The starting design was an antibody Fv directed at a DUF2283 domain-containing protein from Actinomycetes.

Target sequence: MRLTYDDEANAAYLEIEDIAEGTAVENVVVERPGRGDIILDFDAAGRLLGVEVIGATALVRTTALDAAERL

Starting design: VH: QVQLVQSGAEVKKPGSSVKVSCKASGYTSNYYFISWVRQAPGQGLEYLGIIFIYSGLINYNEKFKGRVTITADKSTSTAYMELSSLRSEDTAVYYCARKTLRPYGDDDYFYVWGQGTMVTVSS VL: DVVMTQSPLSLPVTLGQPASISCRSSQSLVSLGGYNILYWFQQRPGQSPRRLIYEASNRDSGVPDRFSGSGSGTDFTLKISRVEAEDVGVYYCMQGYKKPTTFGQGTKLEIK

A model of the two together, with the target as the first chain:
């Protein structure tokens, strides 16, 4: 699993597996009012590909975001 | 394929404001970002800011904070960029570009561009 | 801000000859995962920029294989193995690693 952070978008991505194939075809949004959004991305087989965290500085601890930037 | 269609060219006086639209068409969901950049005549590109269409969450380039307002209307898949207190050095082509987080697949940063909107600031 | 410096700024080339454009960043663009967050764009006269290369070396679909990107860390190169007339335009590098996104000043490629 790999966590990346885009400081410009203030968004993080948790990649579940490093799979070269497949495309997200379904998204499920978990709204975090006042903080941002968490989006679950699923492939055509219904498997979780990753998690998008929109508003990352309000939803993820700084220690985790600092480690993502160094990855 | 997703296309970004921007509003038409504008001629503005110094001290006024301009509002440029960027509409996504084709297949769209609301789970994407729109970035804004500009290019003065004969010059390079300069980044202005980014918005997440679904929630309207924004992050500005600090250089433009206070003069740039970026908004979104998710019901029409349209982003807007408004620049206030216009000066002659704001004369540029303004571009929008689409970004998603890489949920799976290749990096799409600045792969899809709008056609550009010329803004001319002259007295 | 990360400063992106291109060299040369003007590049006259004879048709069919190779061309090489250098881009240097003021900071390393290597992510923790080992990717270089560096992009190359072509802007033909009167057009929007077109992305050619992402992650320093990956060519986008539909980009001719005469274009290649290389480099790592702070030093990057775009090469055109055989320049064609349609290659006339301005070439920009861009970093997407540290906010704000910043571009090189551009390299104008001309046929002499």
């Amino acid at each position: 699993m790999r966590l990346t952070y885009d400081d410009e978008a203030n968004a993080a991505y948790l990649e579940i597996e490093d799979i070269a194939e497949g495309t997200a075809v379904e998204n499920v949004v978990v709204e975090r009012p006042g903080r941002g959004d968490i989006i679950l991305d699923f492939d055509a087989a219904g498997r979780l590909l990753g998690v998008e965290v929109i508003g990352a500085t309000a939803l993820v601890r700084t220690t985790a975001l600092d480690a993502a930037e160094r990855l | 394929q997703v296309q970004l269609v921007q509003s038409g060219a504008e001629v503005k006086k110094p001290g006024s404001s301009v509002k440029v639209s960027c509409k996504a068409s084709g297949y769209t969901s609301n789970y994407y970002f729109i970035s804004w950049v500009r290019q003065a005549p004969g010059q390079g590109l300069e980044y202005l800011g980014i918005i997440f269409i679904y929630s309207g969450l924004i992050n500005y380039n600090e250089k433009f904070k206070g003069r740039v307002t970026i908004t979104a209307d998710k019901s029409t898949s349209t982003a807007y960029m408004e620049l206030s207190s216009l000066r002659s050095e704001d004369t540029a082509v303004y571009y929008c570009a689409r970004k998603t987080l890489r949920p799976y697949g290749d990096d799409d940063y600045f792969y899809v561009w709008g056609q550009g909107t010329m803004v001319t600031v002259s007295s | 801000d990360v400063v992106m410096t291109q060299s040369p700024l003007s590049l006259p080339v004879t048709l069919g000859q190779p061309a090489s454009i250098s881009c240097r960043s003021s900071q390393s663009l290597v992510s923790l995962g080992g990717y270089n967050i560096l992009y190359w764009f072509q802007q033909r006269p009167g057009q929007s920029p077109r992305r050619l290369i992402y992650e320093a070396s990956n060519r986008d679909s539909g980009v001719p294989d005469r274009f290649s990107g290389s480099g790592s860390g702070t030093d990057f190169t775009l090469k055109i193995s055989r320049v064609e007339a349609e290659d006339v335009g301005v070439y920009y590098c861009m970093q997407g690693y540290k906010k704000p996104t910043t571009f090189g000043q551009g390299t104008k490629l001309e046929i002499k």

All structures and effects on binding were a prediction model's presumably reasonable guesses, not measurements. Residues are numbered sequentially along each chain.

The heavy chain lay across the target's strands, with Tyr31, Phe33, Phe52, Tyr54 and Leu57 covering a hydrophobic patch of target Val29, Ile39 and Ile54. Its CDR-H3 loop reached target Tyr13, Leu49 and Glu52. Both chains met an acidic stretch, target Asp6, Asp7 and Glu8.

## Trial 1

Heavy-chain L101F with light-chain S31V and Y35F was predicted to impair binding. Heavy-chain Leu101 had rested against target Ala11 and Glu52, while the light-chain pair made little contact. A ring may have been too bulky there, but the variant could not be placed reliably and no substitution was isolated.

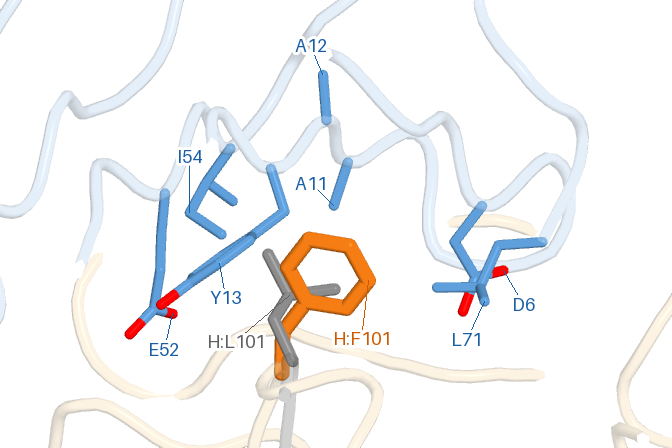
Heavy-chain L101F, with the old side chain gray, the new one orange, and target residues including Ala11 and Glu52 blue. Dashes in these pictures mark polar contacts in a single prediction; the text counts only contacts that most of the models share.

## Trial 2

Heavy-chain N59R with light-chain S31E and K99R came out level with the start in the prediction and was not kept. Both arginines formed salt bridges with target Asp7, though backbone hydrogen bonds were lost at both positions. Light-chain Glu31 gained a hydrogen bond to the target Arg70 backbone but approached the like charge of target Glu69. Gains and costs may have cancelled.

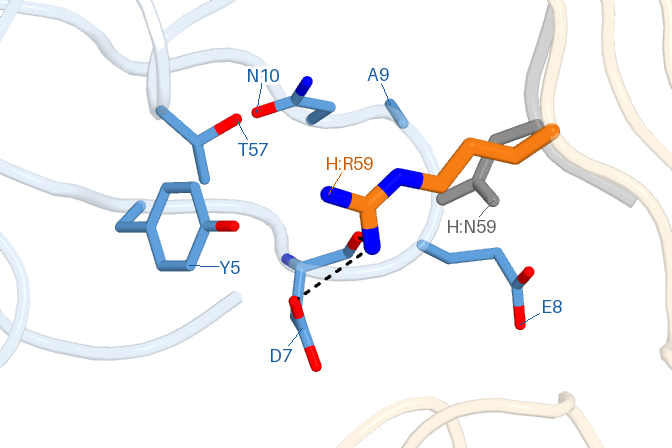
Heavy-chain N59R beside target Asp7, Glu8 and Asn10.

## Trial 3

Heavy-chain Y104Q was predicted to be tolerated, without a gain worth keeping. The CDR-H3 tyrosine had lain against target Ala20, Gly22 and Leu49, whereas glutamine only grazed target Thr23. Those ring contacts apparently contributed little.

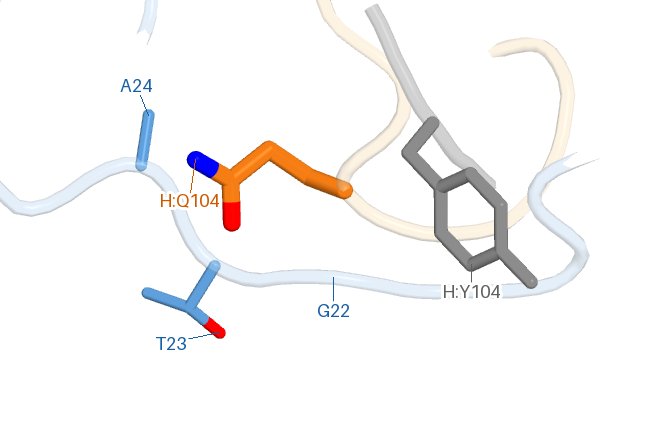
Heavy-chain Y104Q near target Gly22, Thr23 and Ala24, with the old binder overlaid on the new pose.

## Trial 4

Together, heavy-chain F33Y, K99T and R102Y were expected to hurt greatly. Phe33 had covered target Ala9 and Ile54, Lys99 had paired with target Asp6, and Arg102 had brushed target Tyr13. No dependable pose emerged. Losing the salt bridge or burying a hydroxyl could each have been costly.

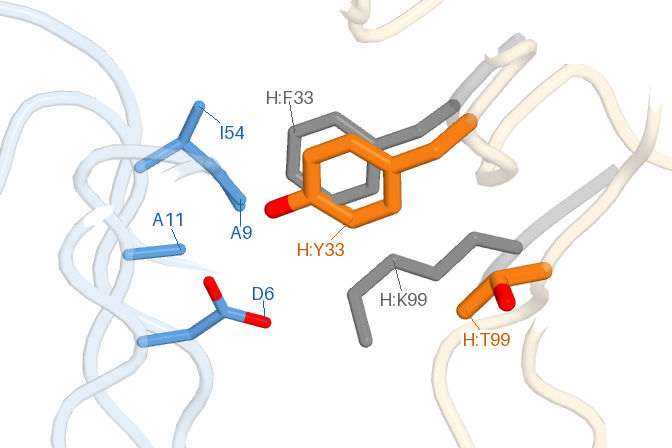
Heavy-chain F33Y and K99T, overlaid on the earlier pose, near target Asp6, Ala9 and Ile54.

## Trial 5

Heavy-chain I50A and Y54H with light-chain Y97V came out far behind in the prediction. In CDR-H2, Ile50 had touched target Glu8 and Ala9, and Tyr54 had covered target Val29 while hydrogen bonding to target Glu31. Light-chain Tyr97 had made only marginal contact. Smaller side chains may have left gaps, although the new pose was too uncertain to tell.

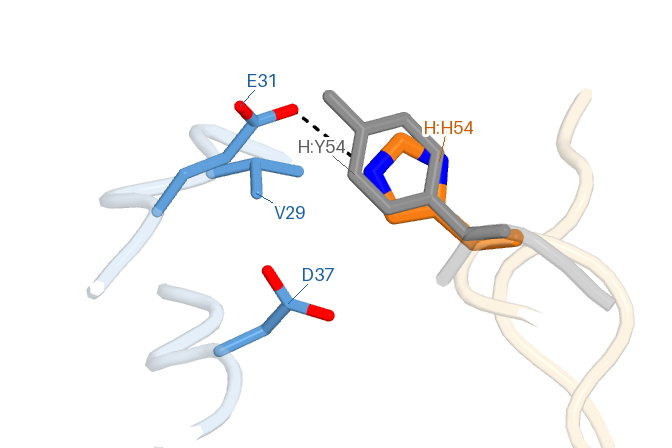
Heavy-chain Y54H beside target Val29, Glu31 and Asp37.

## Trial 6

Heavy-chain Y31N left predicted binding about unchanged and was not adopted. Asparagine kept the CDR-H1 tyrosine's contact with target Ile39 but lost those with Asn27 and Val29, while light-chain Leu32 settled against target Ala67. A large ring seemed dispensable here.

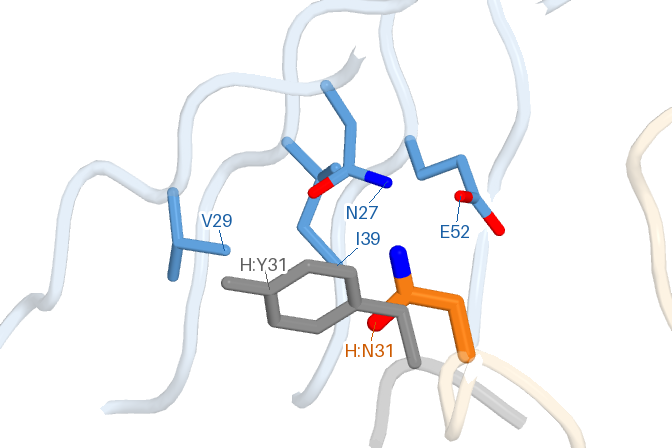
Heavy-chain Y31N near target Asn27, Val29 and Ile39.

## Trial 7

The combination of heavy-chain Y54T, N59L and Y109W was predicted to be severely damaging. Each original residue had made hydrogen bonds: Tyr54 to target Glu31, Asn59 to the backbone of target Asp7 and Glu8, and Tyr109 to target Glu8. Disrupting these was a plausible cause, but there was no trustworthy pose to inspect.

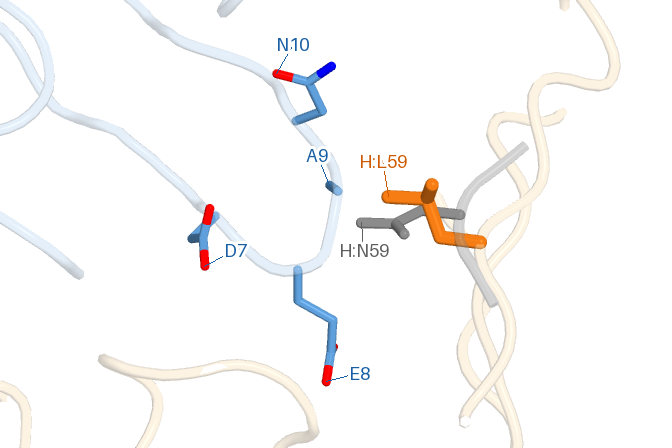
Heavy-chain N59L beside target Asp7, Glu8 and Asn10.

## Trial 8

Heavy-chain F33M with light-chain L32W and P100N was predicted to impair binding sharply. The variant lacked the ring that had covered target Ala9 and Ile54. It also added bulk where light-chain Leu32 had skimmed target Ala67 and Ala68, and removed a rigid proline near target Glu8. Its placement was uncertain, leaving the cause unresolved.

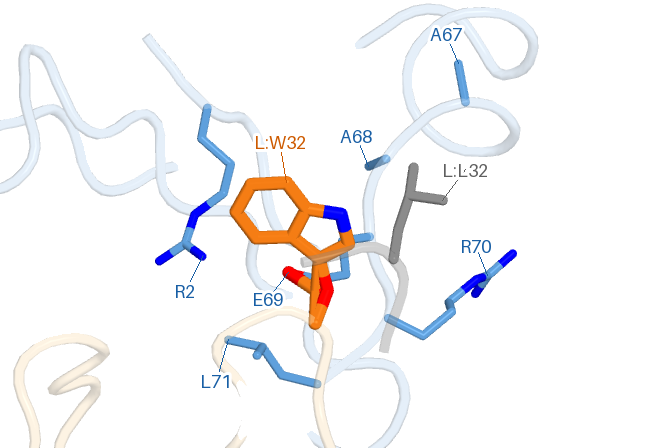
Light-chain L32W near target Ala67, Ala68 and Glu69.

## Trial 9

Heavy-chain Y31F with light-chain S31F and K99F was expected to hurt. Light-chain Lys99 had sat against target Asp7 and Glu8, an acidic surface probably ill suited to phenylalanine. Without a reliable pose, the other substitutions could not be ruled out.

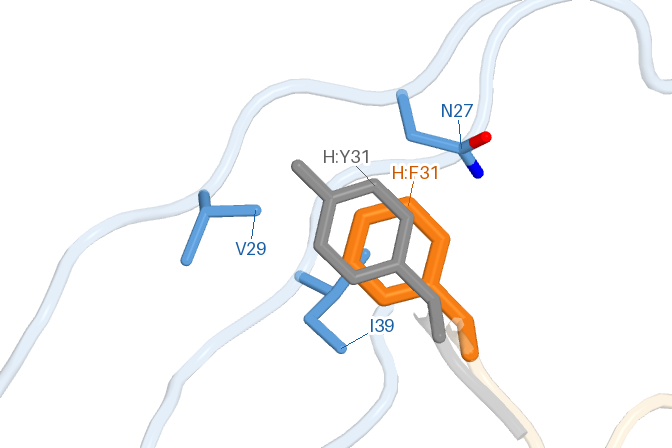
Heavy-chain Y31F beside target Asn27, Val29 and Ile39.

## Trial 10

Heavy-chain Y54V with light-chain Y35Q and K99H came out behind in the prediction. Valine lost the tyrosine's contacts with target Val29, Glu31 and Asp37. Light-chain His99 still engaged target Asp7 and Glu8, and light-chain Gln35 stayed peripheral, so the missing CDR-H2 ring and hydroxyl seemed the likeliest cause.

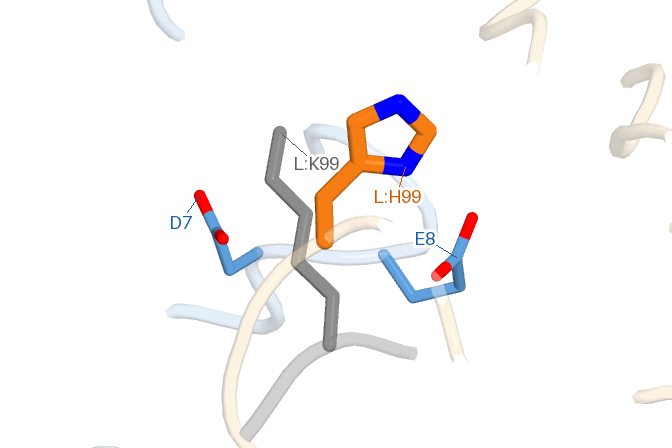
Light-chain K99H beside target Asp7 and Glu8.

## Trial 11

Heavy-chain P103F with light-chain L32S and K99R was predicted to improve binding, and the variant became the best design so far. In CDR-H3, Pro103 had touched target Tyr13. Phenylalanine instead spread over target Glu15, Asp41, Gly50 and Glu52, and its backbone hydrogen bonded to that of target Ala24. Neighbouring heavy-chain Arg102 gained a salt bridge with target Glu15, despite nearing target Arg2, and heavy-chain Leu101 exchanged target Ala11 for Ile39.

Light-chain Ser32 made only glancing contact, and light-chain Arg99 kept lysine's contacts. That pointed to the ring, perhaps filling space above the target glycine, although its effect was not isolated.

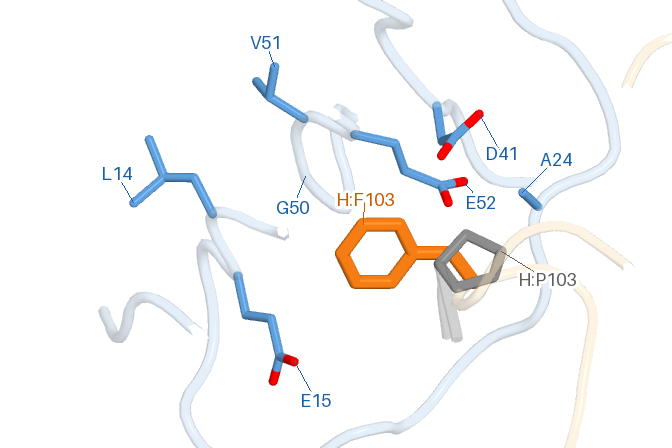
Heavy-chain P103F among target Glu15, Ala24, Asp41, Gly50 and Glu52.

## Trial 12

Against the new best design, heavy-chain F52G was predicted to be highly damaging. The CDR-H2 ring had bridged target Ile39 and Ile54, and without it no convincing pose was found. Glycine presumably left a hole over this hydrophobic patch.

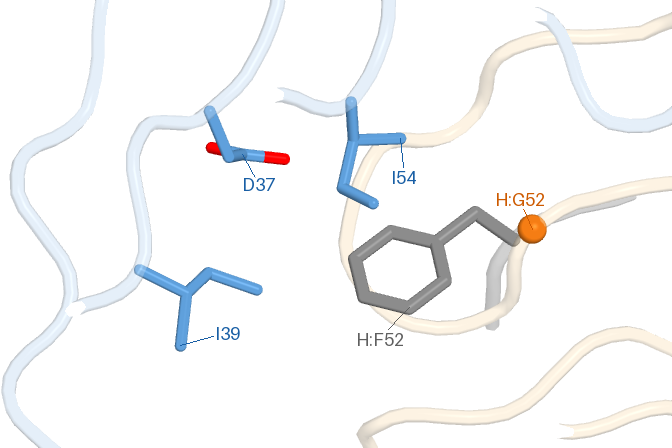
Heavy-chain F52G, overlaid on the earlier pose, near target Asp37, Ile39 and Ile54.

## Trial 13

Heavy-chain Y109R was expected to hurt. By now this CDR-H3 tyrosine only grazed target Glu8, and arginine found no stable partner despite its complementary charge. Heavy-chain Tyr47 and Asn59 lost their hydrogen bonds to that glutamate, suggesting that the ring had helped organize its surroundings.

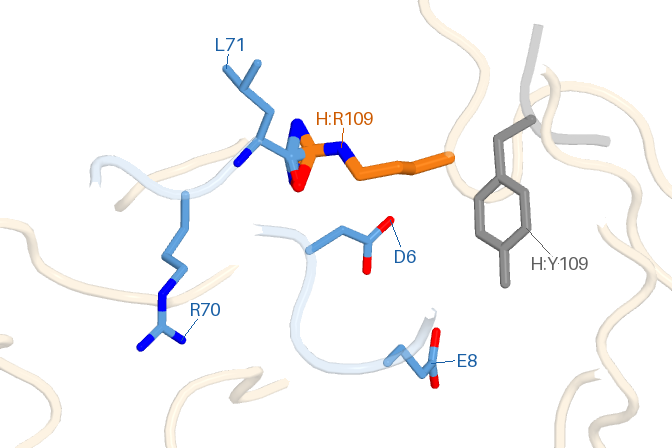
Heavy-chain Y109R near target Asp6 and Glu8.

## Trial 14

On its own, heavy-chain N59R came out ahead in the prediction and was carried forward. The CDR-H2 asparagine had hydrogen bonded to the target Glu8 backbone. Arginine formed a salt bridge with target Asp7 and hydrogen bonds to that residue's backbone and to target Asn10. Its reach and charge apparently outweighed the loss of the bond from the light-chain Arg99 backbone to target Asp7.

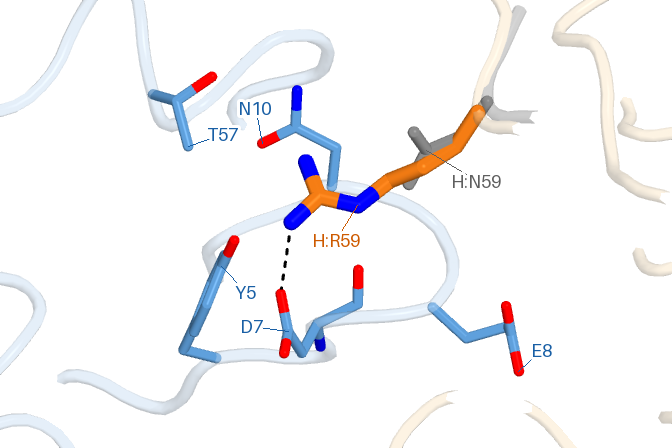
Heavy-chain N59R among target Asp7, Glu8 and Asn10.

## Trial 15

Heavy-chain D107P with light-chain S31E and Y97L was predicted to impair binding relative to the best design so far. Heavy-chain position 107 had no lasting contact before or after. Light-chain Leu97 retained target Arg70 but lost Leu71, while light-chain Glu31 approached target Glu69, which lost its hydrogen bond to light-chain Gly33. Repulsion, reduced packing or a stiffer CDR-H3 could each have contributed.

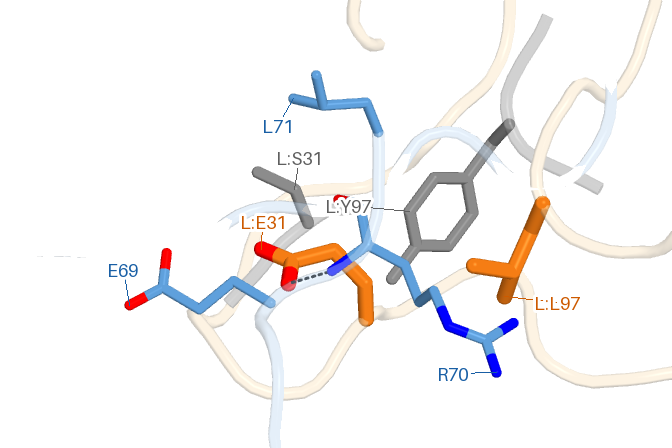
Light-chain S31E and Y97L beside target Glu69, Arg70 and Leu71.

## Trial 16

Light-chain S31E alone came out behind in the prediction. The CDR-L1 serine had lightly touched target Glu69 and Arg70. Glutamate gained a salt bridge with target Arg2 but again sat near target Glu69, whose bond to the light-chain Gly33 backbone disappeared. Repulsion probably outweighed the new pairing, and might also have masked a benefit of heavy-chain N59R in trial 2.

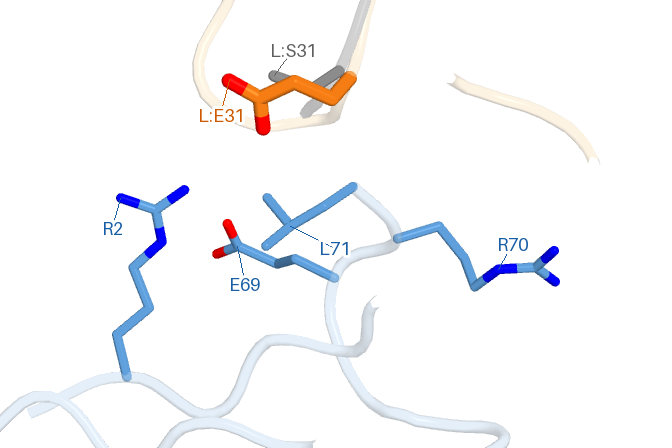
Light-chain S31E near target Arg2, Glu69 and Arg70.

## Trial 17

Heavy-chain F52S was expected to hurt severely. Serine lost target Ile39 and scarcely reached target Ile54, and heavy-chain Leu57 and Phe103 also lost some packing. Together with the glycine result, this suggested a need for hydrophobic bulk.

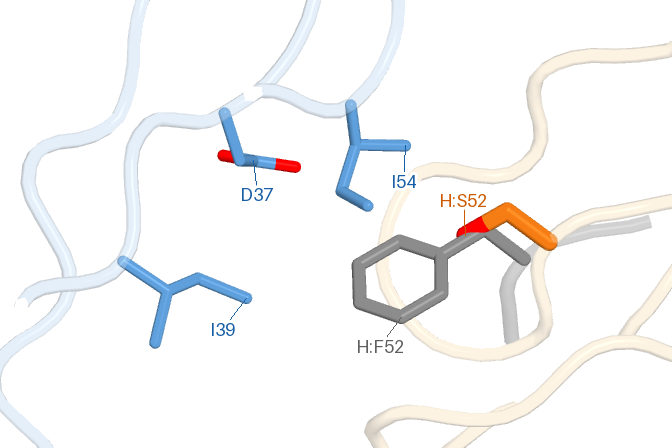
Heavy-chain F52S beside target Asp37, Ile39 and Ile54.

## Trial 18

Heavy-chain Y54N, F103V and Y104M came out far behind in the prediction, and the pose shifted. Asn54 merely brushed target Asp37, losing the hydrogen bond to target Glu31. Val103 gave up the ring's broad packing and the backbone bond to target Ala24, while Met104 met target Ala20 and Leu49 in place of Ala24 and Asn27. The cost could not be divided among the lost rings.

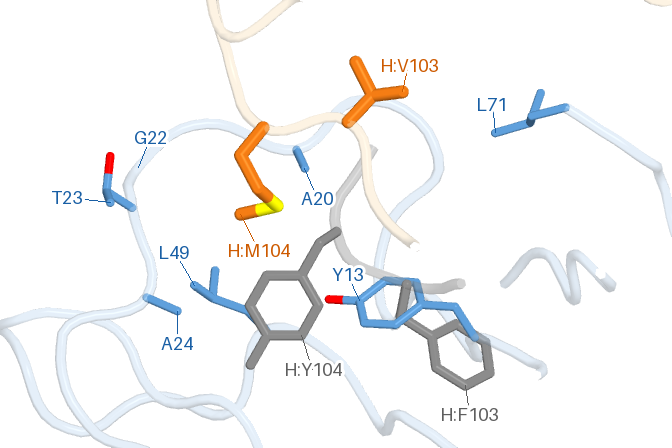
Heavy-chain F103V and Y104M near target Ala20, Ala24 and Leu49, with the old binder overlaid on the new pose.

## What the predictions favored

The best design overall came from trial 14 and carried heavy-chain N59R and P103F with light-chain L32S and K99R. It came out far ahead of the start in the prediction, with a confidently modelled interface.

Final design: VH: QVQLVQSGAEVKKPGSSVKVSCKASGYTSNYYFISWVRQAPGQGLEYLGIIFIYSGLIRYNEKFKGRVTITADKSTSTAYMELSSLRSEDTAVYYCARKTLRFYGDDDYFYVWGQGTMVTVSS VL: DVVMTQSPLSLPVTLGQPASISCRSSQSLVSSGGYNILYWFQQRPGQSPRRLIYEASNRDSGVPDRFSGSGSGTDFTLKISRVEAEDVGVYYCMQGYKRPTTFGQGTKLEIK

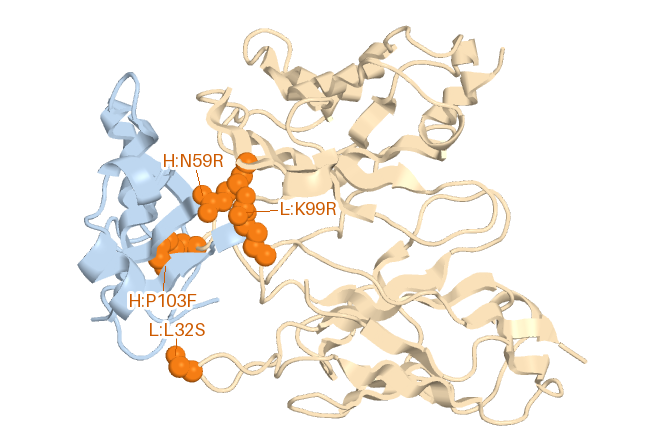
The whole final complex, with the target pale blue, the binder pale orange and side chains that differ from the start as orange spheres.

The predictions favored heavy-chain aromatic residues over the target's strands. The clearest case was Phe52 on target Ile39 and Ile54. Combined substitutions also supported Phe33 on target Ala9 and Ile54, Tyr54 on target Val29 and Glu31, and Phe103 over target Gly50. At the acidic stretch, long positive side chains were favored, with heavy-chain Arg59 pairing with target Asp7 and, less directly tested, heavy-chain Lys99 with target Asp6. Heavy-chain Tyr47 and light-chain Thr101 supplied hydrogen bonds to target Glu8.

Heavy-chain positions 31 and 104 accepted smaller polar residues in the starting design. The predictions argued against shrinking the CDR-H2 rings, placing a negative charge at light-chain position 31 near target Glu69, and trading heavy-chain Tyr109 for arginine. Added positive charge appeared to help only where it could reach an acidic partner.